The target was the FAD assembly factor SdhE, with the sequence: MSDEMTLEERKVIYRARRGLKEIDVYFDPYVKNYYLKADPAEKALFAELVEQEDPDLLDWFMEVSEPPRTELREFIYKLKQYVHG

The starting binder was a nanobody (VHH) of 121 residues: DVQLVESGGGLVQAGGSLRLSCAASGFTSGNSLMYWGRQAPGKGREWVSDIFLSSGFTYYASSVKGRFTISRDNAKNTLYLQMNNLKPEDTALYYCVKVTLLSLGDFGRVWGQGTQVTVSS

Structure prediction before any mutation:
Amino acid sequence: MSDEMTLEERKVIYRARRGLKEIDVYFDPYVKNYYLKADPAEKALFAELVEQEDPDLLDWFMEVSEPPRTELREFIYKLKQYVHG
Amino acid sequence: DVQLVESGGGLVQAGGSLRLSCAASGFTSGNSLMYWGRQAPGKGREWVSDIFLSSGFTYYASSVKGRFTISRDNAKNTLYLQMNNLKPEDTALYYCVKVTLLSLGDFGRVWGQGTQVTVSS
Repeated sequence: MSDEMTLEERKVIYRARRGLKEIDVYFDPYVKNYYLKADPAEKALFAELVEQEDPDLLDWFMEVSEPPRTELREFIYKLKQYVHG
Repeated sequence: DVQLVESGGGLVQAGGSLRLSCAASGFTSGNSLMYWGRQAPGKGREWVSDIFLSSGFTYYASSVKGRFTISRDNAKNTLYLQMNNLKPEDTALYYCVKVTLLSLGDFGRVWGQGTQVTVSS
């Protein structure tokens, strides 16, 4: 029974559900299949991403603007690849 | 059940244009992302362009931005890719994909078989 989520992980998963299809298409599969298996550094990147405002996330995913750091940009690309294949 | 059938591919000279179609049979929900991808001979699959059916948002890979336009005709249940100023490097099998968000983090993915585009120099 070593599979219980921490409180912080539960908060991140809850905040990841945005109610916008343009974001949820990338966040929902990641939460289902990858987030809990990720190493601490990747979990921290996702946690940072879910704290952003929806307009900023839309701009980044639609490539209207770039996120402030290379690590976030590369992580967004990874999320897109999980959907696009 | 949704099936996707691409058409409109062919042989074209560099600088030319083609319009690809992706006809969907069956129900297409507004909760769907649709996209075009392509696969050149001996290479991996490359994403080309997205359209979100509910919002109409589109975006494009940098290699095609300004040359390709994704659009849809809801009355015909058909997705289009207008390809202008074609280059030999655009030679590939082009395919459409429908991604439908389901509940609980699942999504469904339906693939077309593809239509060949060959651009001669």

Residues are numbered sequentially along each chain, without an antibody numbering scheme. All structures and binding outcomes came from computation, and none was measured.

The site was largely helical and mixed charged with nonpolar surface. In the starting model, CDR2 laid Phe52 against target Glu22, Val25, Tyr26 and Met62, with binder Phe57 and Tyr59 also touching Met62. Binder Tyr35, Trp47 and Asp50 gathered around target His84. In CDR3, Phe107 rested on target Pro29, Asp106 formed a salt bridge with target Lys32, and Arg109 hydrogen-bonded to the target backbone at Tyr82 and Val83. Each variant was built from, and compared with, the best design so far, termed the reference.

With glutamate in place of Phe57 in CDR2, the nanobody was predicted to bind worse. The phenyl ring had lain against target Glu22 and Met62, whereas the variant could not be placed reliably. Loss of that packing and repulsion from Glu22 were both plausible causes.

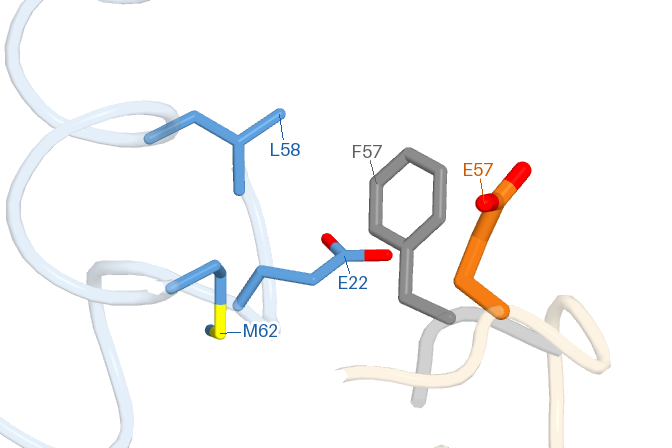
Glutamate in place of Phe57 near target Glu22, Leu58 and Met62, with the old side chain gray, the new one orange and target residues blue. Dashes in these pictures mark polar contacts in a single prediction; the text follows the consensus of the predictions, so the two can differ.

Proline in place of Phe52, glycine in place of Ser54 and methionine in place of Phe57 together lowered predicted affinity sharply. No dependable binding geometry emerged. Two rings that had covered target Glu22 and Met62 were gone, and proline and glycine may have reshaped the loop, but these effects could not be separated.

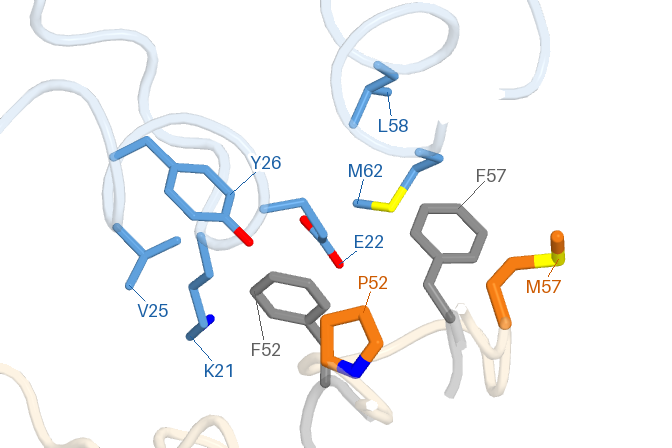
Proline in place of Phe52 and methionine in place of Phe57, laid onto the earlier pose beside target Glu22, Val25, Tyr26 and Met62.

Aspartate in place of Tyr59 left computed binding about the same. The tyrosine had hydrogen-bonded to target Tyr26 and touched Met62 and Lys80. Aspartate kept the Met62 contact and formed a salt bridge with Lys80, while binder Lys65 gained another with target Glu63. These gains may have been offset by the aspartate's own proximity to Glu63 and the loss of hydrogen bonds to Tyr26 from binder positions 50 and 59.

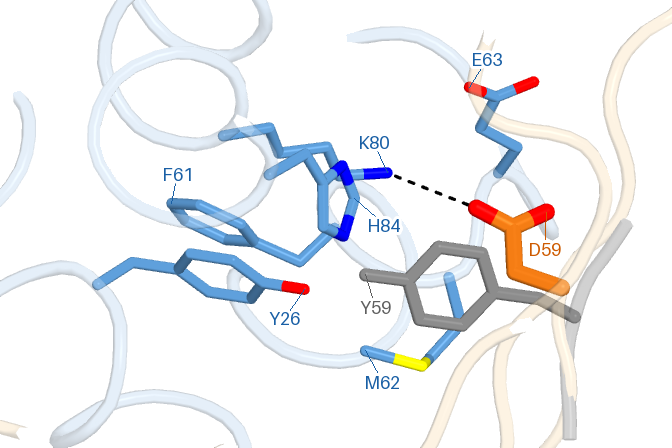
Aspartate in place of Tyr59, with target Tyr26, Met62, Glu63 and Lys80.

Valine in place of Ser32 in CDR1 raised predicted affinity. The serine had made no lasting contact, but valine settled against target Lys21 and Val25, probably because its branched hydrocarbon suited their aliphatic surfaces. Binder Leu33 also reached Val25 and binder Trp47 gained a hydrogen bond to target His84, although binder Asn31 loosened from Lys21. This variant became the reference.

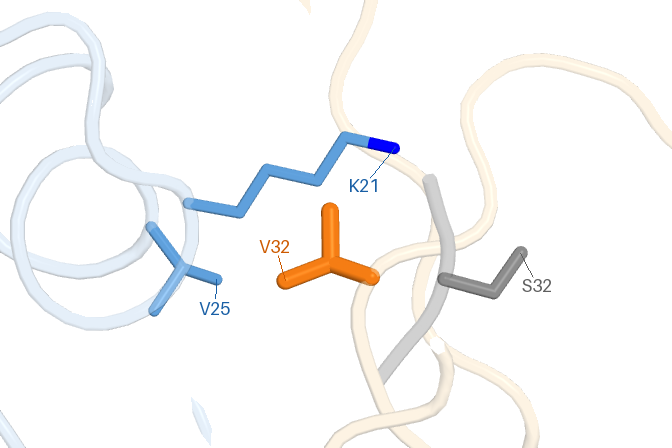
Valine in place of Ser32, with target Lys21 and Val25.

A variant with tyrosine in place of Phe52, threonine in place of Ser55 and serine in place of Phe57 was predicted to bind far worse. All three original residues had engaged target Glu22, the serine through a hydrogen bond and the rings through packing. The new complex was too uncertain to show which substitution mattered.

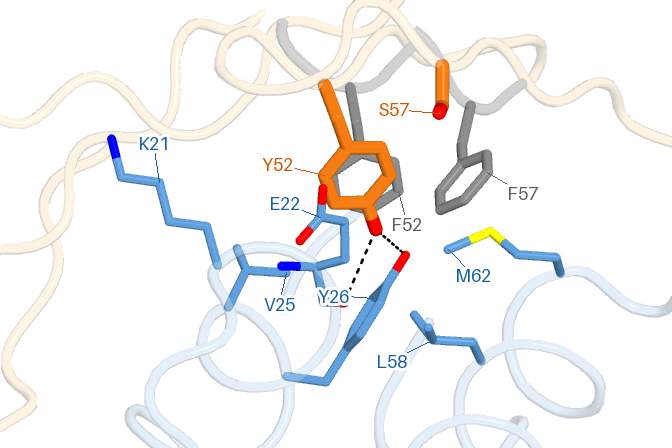
Tyrosine in place of Phe52 and serine in place of Phe57, near target Glu22, Val25, Tyr26 and Met62.

Computed binding went down with serine in place of Phe57 alone. The short polar side chain only grazed target Glu22 and no longer reached Met62. Binder Val32 and Leu33 also lost their hold on target Val25, suggesting that the ring had helped to seat the neighboring loop.

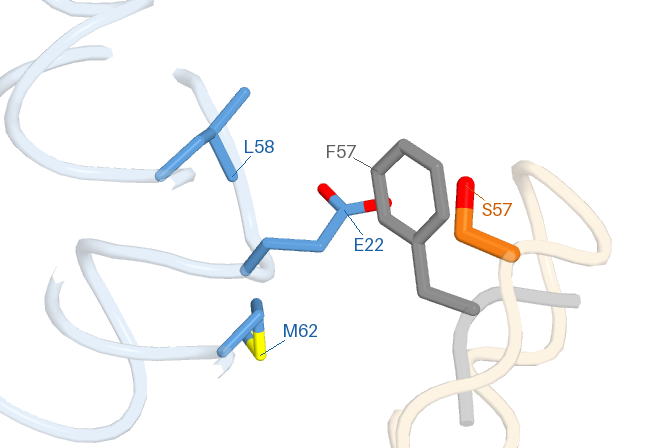
Serine in place of Phe57, with target Glu22, Leu58 and Met62.

With tyrosine in place of Leu101 in CDR3, predicted affinity fell steeply. Leucine had nestled among target Asp24, Val25, Asp28 and Pro29, whereas tyrosine offered only a hydrogen bond to Asp28. The longer, rigid side chain apparently fitted this surface poorly, and the bond from binder Trp47 to target His84 disappeared as well.

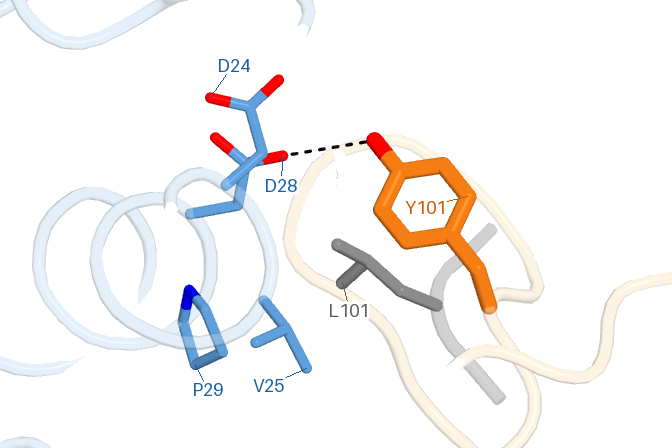
Tyrosine in place of Leu101, with target Asp24, Val25, Asp28 and Pro29.

Alanine in place of Phe57 brought computed binding down by a large margin. The ring's contacts with target Glu22 and Met62 went unreplaced, and binder Tyr59 lost its hydrogen bond to target Tyr26. Since acidic, small polar and small nonpolar replacements had all fared worse, this pose seemed to need a large hydrophobic group at position 57.

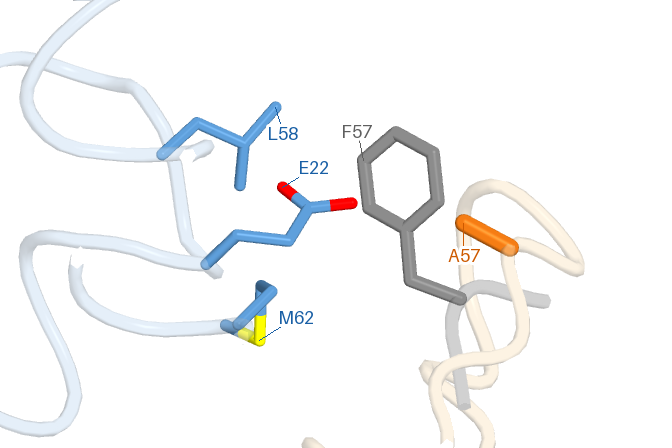
Alanine in place of Phe57, with target Glu22, Leu58 and Met62.

Predicted affinity was essentially unchanged by valine in place of Gly105. Glycine had skimmed target Asp28, Pro29 and Lys32, and the variant made a backbone hydrogen bond with Lys32. The added side chain found no packing of its own, which may explain the lack of benefit, and glycine was retained.

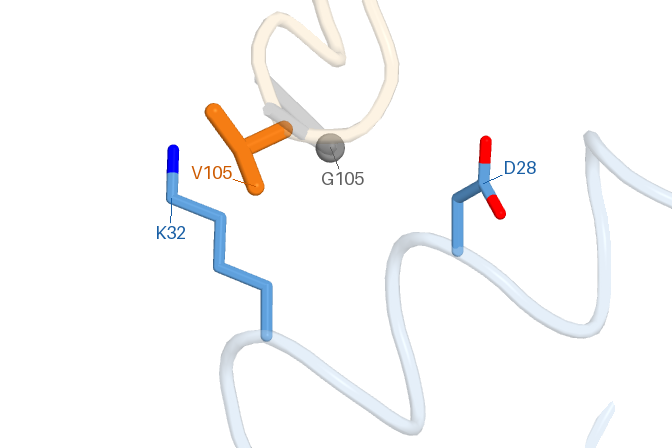
Valine in place of Gly105, with target Asp28 and Lys32.

Serine in place of Asn31, combined with tyrosine in place of Phe52 and serine in place of Phe57, was predicted to make binding much worse. Position 31 stayed marginal to target Lys21. Tyr52 touched target Glu22 and Met62 and hydrogen-bonded to Tyr26, but lacked the former contact with Val25, while Ser57 found no stable partner. Binder Ser54 gained a hydrogen bond to Glu22, apparently too little to offset the lost packing and weakened contacts around target His84.

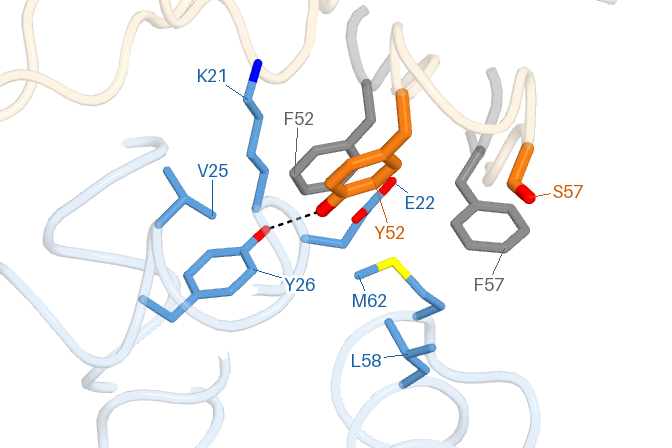
Tyrosine in place of Phe52 and serine in place of Phe57, beside target Glu22, Val25, Tyr26 and Met62.

Computed binding went up with aspartate in place of Ser54. The serine had sat at the fringe of target Lys21 and Glu22, and the new carboxylate formed a salt bridge with Lys21. The gain probably came from adding a complementary charge without giving up any packing. Asp54 was carried forward with Val32 in the new reference.

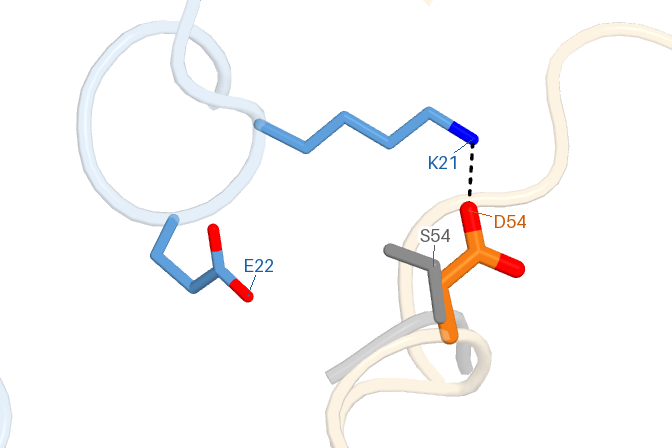
Aspartate in place of Ser54, with target Lys21 and Glu22.

Leucine in place of Val99 in CDR3 caused a large fall in predicted affinity. Valine had fitted against target Val83, but leucine only brushed Val83 and Val25. Although binder Phe107 gained contact with Val25, binder Val32, Leu33 and Tyr59 lost packing on target Lys21, Val25 and Lys80, respectively. The larger side chain thus appeared to unsettle this arrangement of the loops.

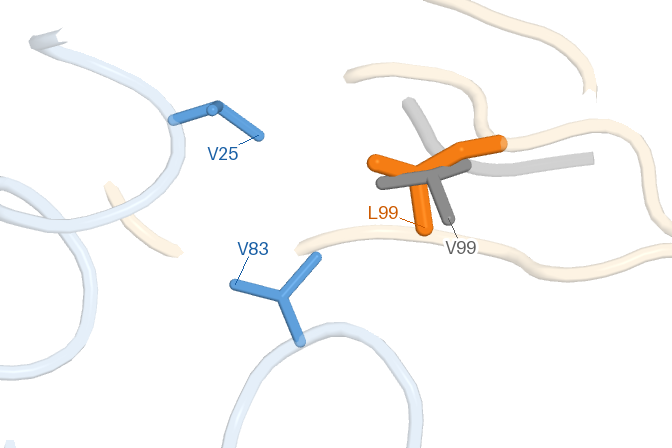
Leucine in place of Val99, with target Val25 and Val83.

The variant with arginine in place of Asn31 was predicted to bind worse. Both residues made only glancing contact with target Lys21, so the contacts did not explain the result, though a positive charge near that lysine may have been unfavorable.

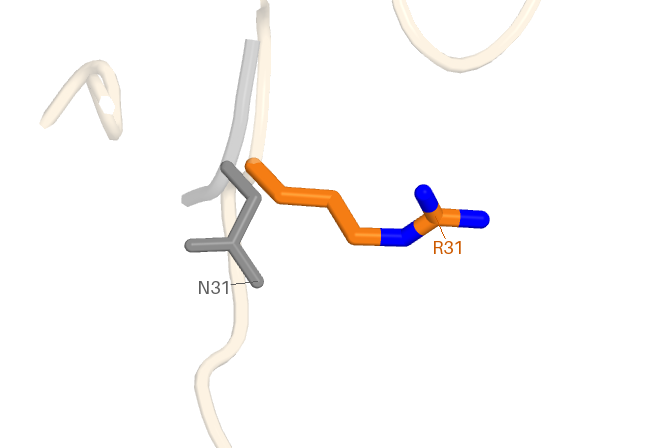
Arginine in place of Asn31, with no target residue close enough to be drawn.

With methionine in place of Tyr59, glutamine in place of Leu104 and tryptophan in place of Arg109, computed binding dropped greatly. Methionine still touched target Met62 but gave up the hydrogen bond to Tyr26 and the packing on Glu63 and Lys80. Position 104 remained peripheral. Tryptophan leaned on target Val83 and kept the bond to its backbone, while losing that to Tyr82. Contacts with target His84 also thinned, and no single substitution could be blamed.

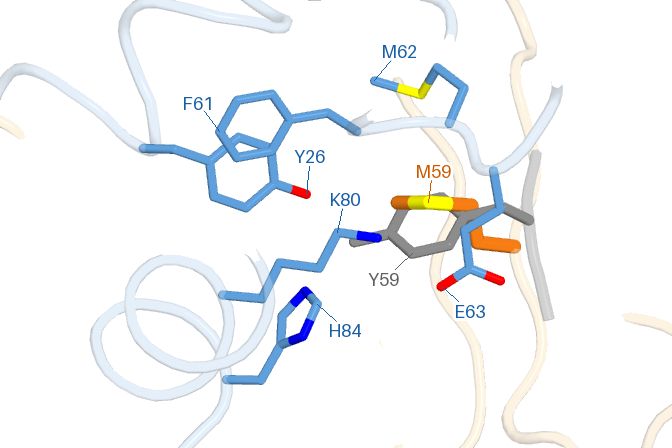
Methionine in place of Tyr59, with target Tyr26, Met62, Glu63 and Lys80.

With tyrosine in place of Phe52, serine in place of Phe57 and leucine in place of Val99, predicted affinity rose. The nanobody shifted on its target. Tyr52 lay against target Lys21 and Glu22, leaving the Val25, Tyr26 and Met62 surface that phenylalanine had covered. Ser57 only grazed target Glu22, as Leu99 did target Val25 and Val83. Framework Trp47 now packed against target Met62, Glu63 and Lys80, while binder Val32 lost its packing and binder Tyr35 its bond to the target His84 backbone.

Ser57 and Leu99 had each been unfavorable alone, and Tyr52 with Ser57 had fared badly in variants lacking Asp54 and Leu99. The benefit therefore seemed to belong to the combination and its altered pose, in which Trp47 may have taken over the covering of Met62. All three substitutions entered the reference.

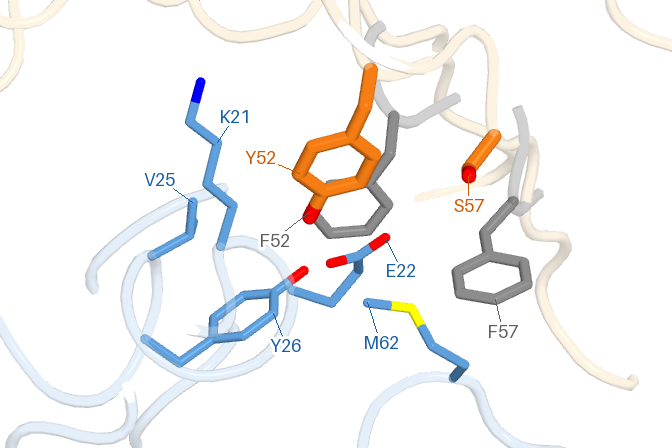
Tyrosine in place of Phe52 and serine in place of Phe57, with target Lys21, Glu22, Val25, Tyr26 and Met62.

Phenylalanine in place of Tyr52, serine in place of Asp54 and aspartate in place of Ser103 gave a variant predicted to bind far worse. Phe52 returned to target Val25 and Met62, Ser54 lacked the salt bridge to target Lys21, and Asp103 turned a hydrogen bond with target Lys32 into a salt bridge. Binder Trp47 left Met62 and binder Tyr35 regained its bond to target His84, suggesting a partial return to the earlier pose without Phe57 to support it.

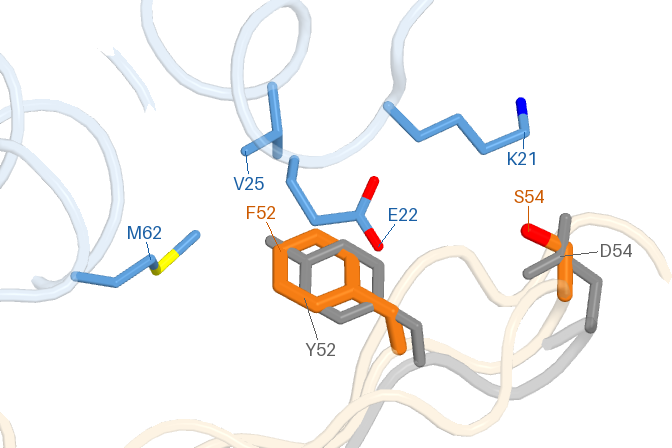
Phenylalanine in place of Tyr52 and serine in place of Asp54, with target Lys21, Glu22, Val25 and Met62.

Histidine in place of Tyr52 sent computed binding sharply down. The variant had no well-defined pose, so its contacts could not be read. The smaller, more polar ring may have been unable to reproduce the packing of tyrosine along target Lys21 and Glu22.

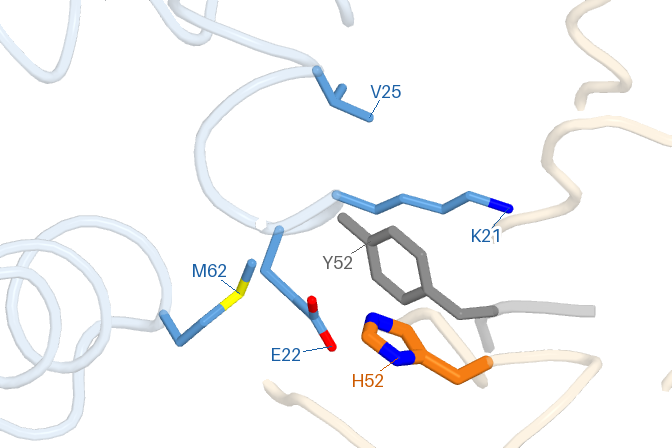
Histidine in place of Tyr52, laid onto the earlier pose beside target Lys21, Glu22, Val25 and Met62.

Methionine in place of Leu99 made no appreciable difference to predicted affinity. The flexible side chain rested on target Val83 more fully than leucine had, and binder Tyr59 reached target Leu58, but binder Ser103 lost its hydrogen bond to target Lys32. These changes may have cancelled, and the reference kept leucine.

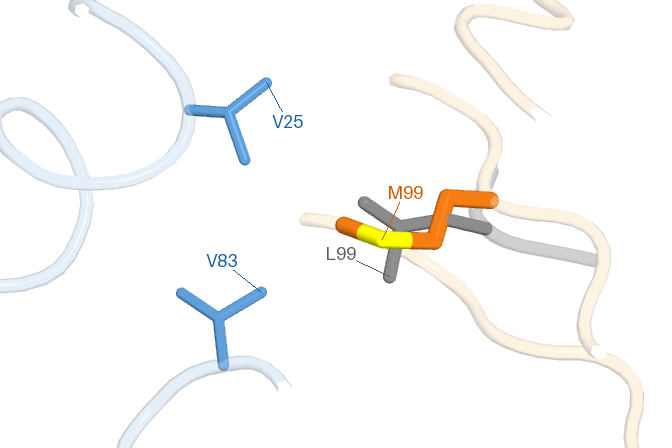
Methionine in place of Leu99, with target Val25 and Val83.

With phenylalanine in place of Tyr52 as the sole substitution, the nanobody was predicted to bind much worse. The ring still lay against target Lys21 and Glu22 and additionally touched Met62. The comparison isolated the tyrosine hydroxyl as important in this background, but the contacts did not reveal why, since it had shown no hydrogen bond to the target.

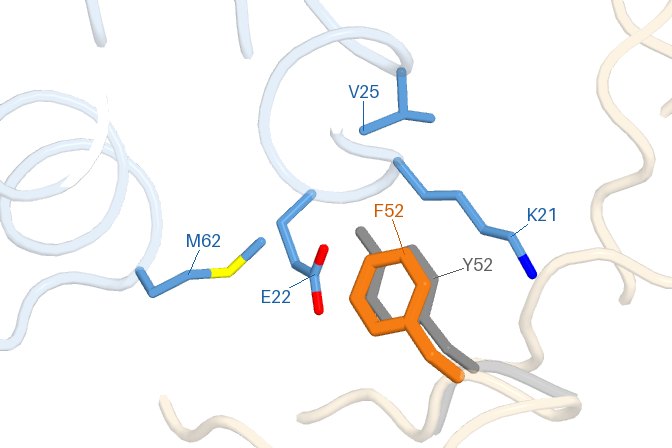
Phenylalanine in place of Tyr52, with target Lys21, Glu22, Val25 and Met62.

The best design overall carried Val32, Tyr52, Asp54, Ser57 and Leu99. It had a confidently modelled interface and was predicted to bind far better than the starting nanobody. Its sequence was: DVQLVESGGGLVQAGGSLRLSCAASGFTSGNVLMYWGRQAPGKGREWVSDIYLDSGSTYYASSVKGRFTISRDNAKNTLYLQMNNLKPEDTALYYCVKLTLLSLGDFGRVWGQGTQVTVSS

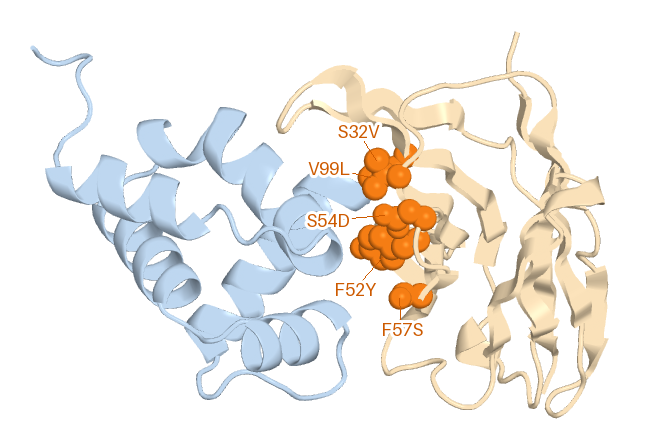
The final complex, with the target pale blue, the binder pale orange and side chains that differ from the start as orange spheres.

Taken together, the predictions favored a binder that met target Lys21 and Glu22 with tyrosine at position 52 and paired Lys21 with aspartate at 54. In the final pose, aromatic residues carried much of the remaining interface: binder Tyr59 hydrogen-bonded to target Glu22 and covered Met62, binder Trp47 spanned target Met62, Glu63, Lys80 and His84, and binder Tyr35 also touched His84. Framework Ser62 and Lys65 added hydrogen bonds around target Glu63. CDR3 supplied nonpolar Leu104 and Phe107 for target Asp28, Val25 and Pro29, polar Ser103 and acidic Asp106 for target Lys32, and Arg109 for the target Val83 backbone, although these residues were never varied singly.

The predictions disfavored phenylalanine or histidine at binder position 52 in the final background and, in the earlier pose, tyrosine for Leu101 and arginine at 31. Other preferences depended on context. The earlier pose favored valine at 32 and 99 and phenylalanine at 57, whereas the shifted design accommodated serine at 57 and either leucine or methionine at 99. Removing the Phe57 ring from target Met62 was favored only in the combination that brought another aromatic side chain onto that residue.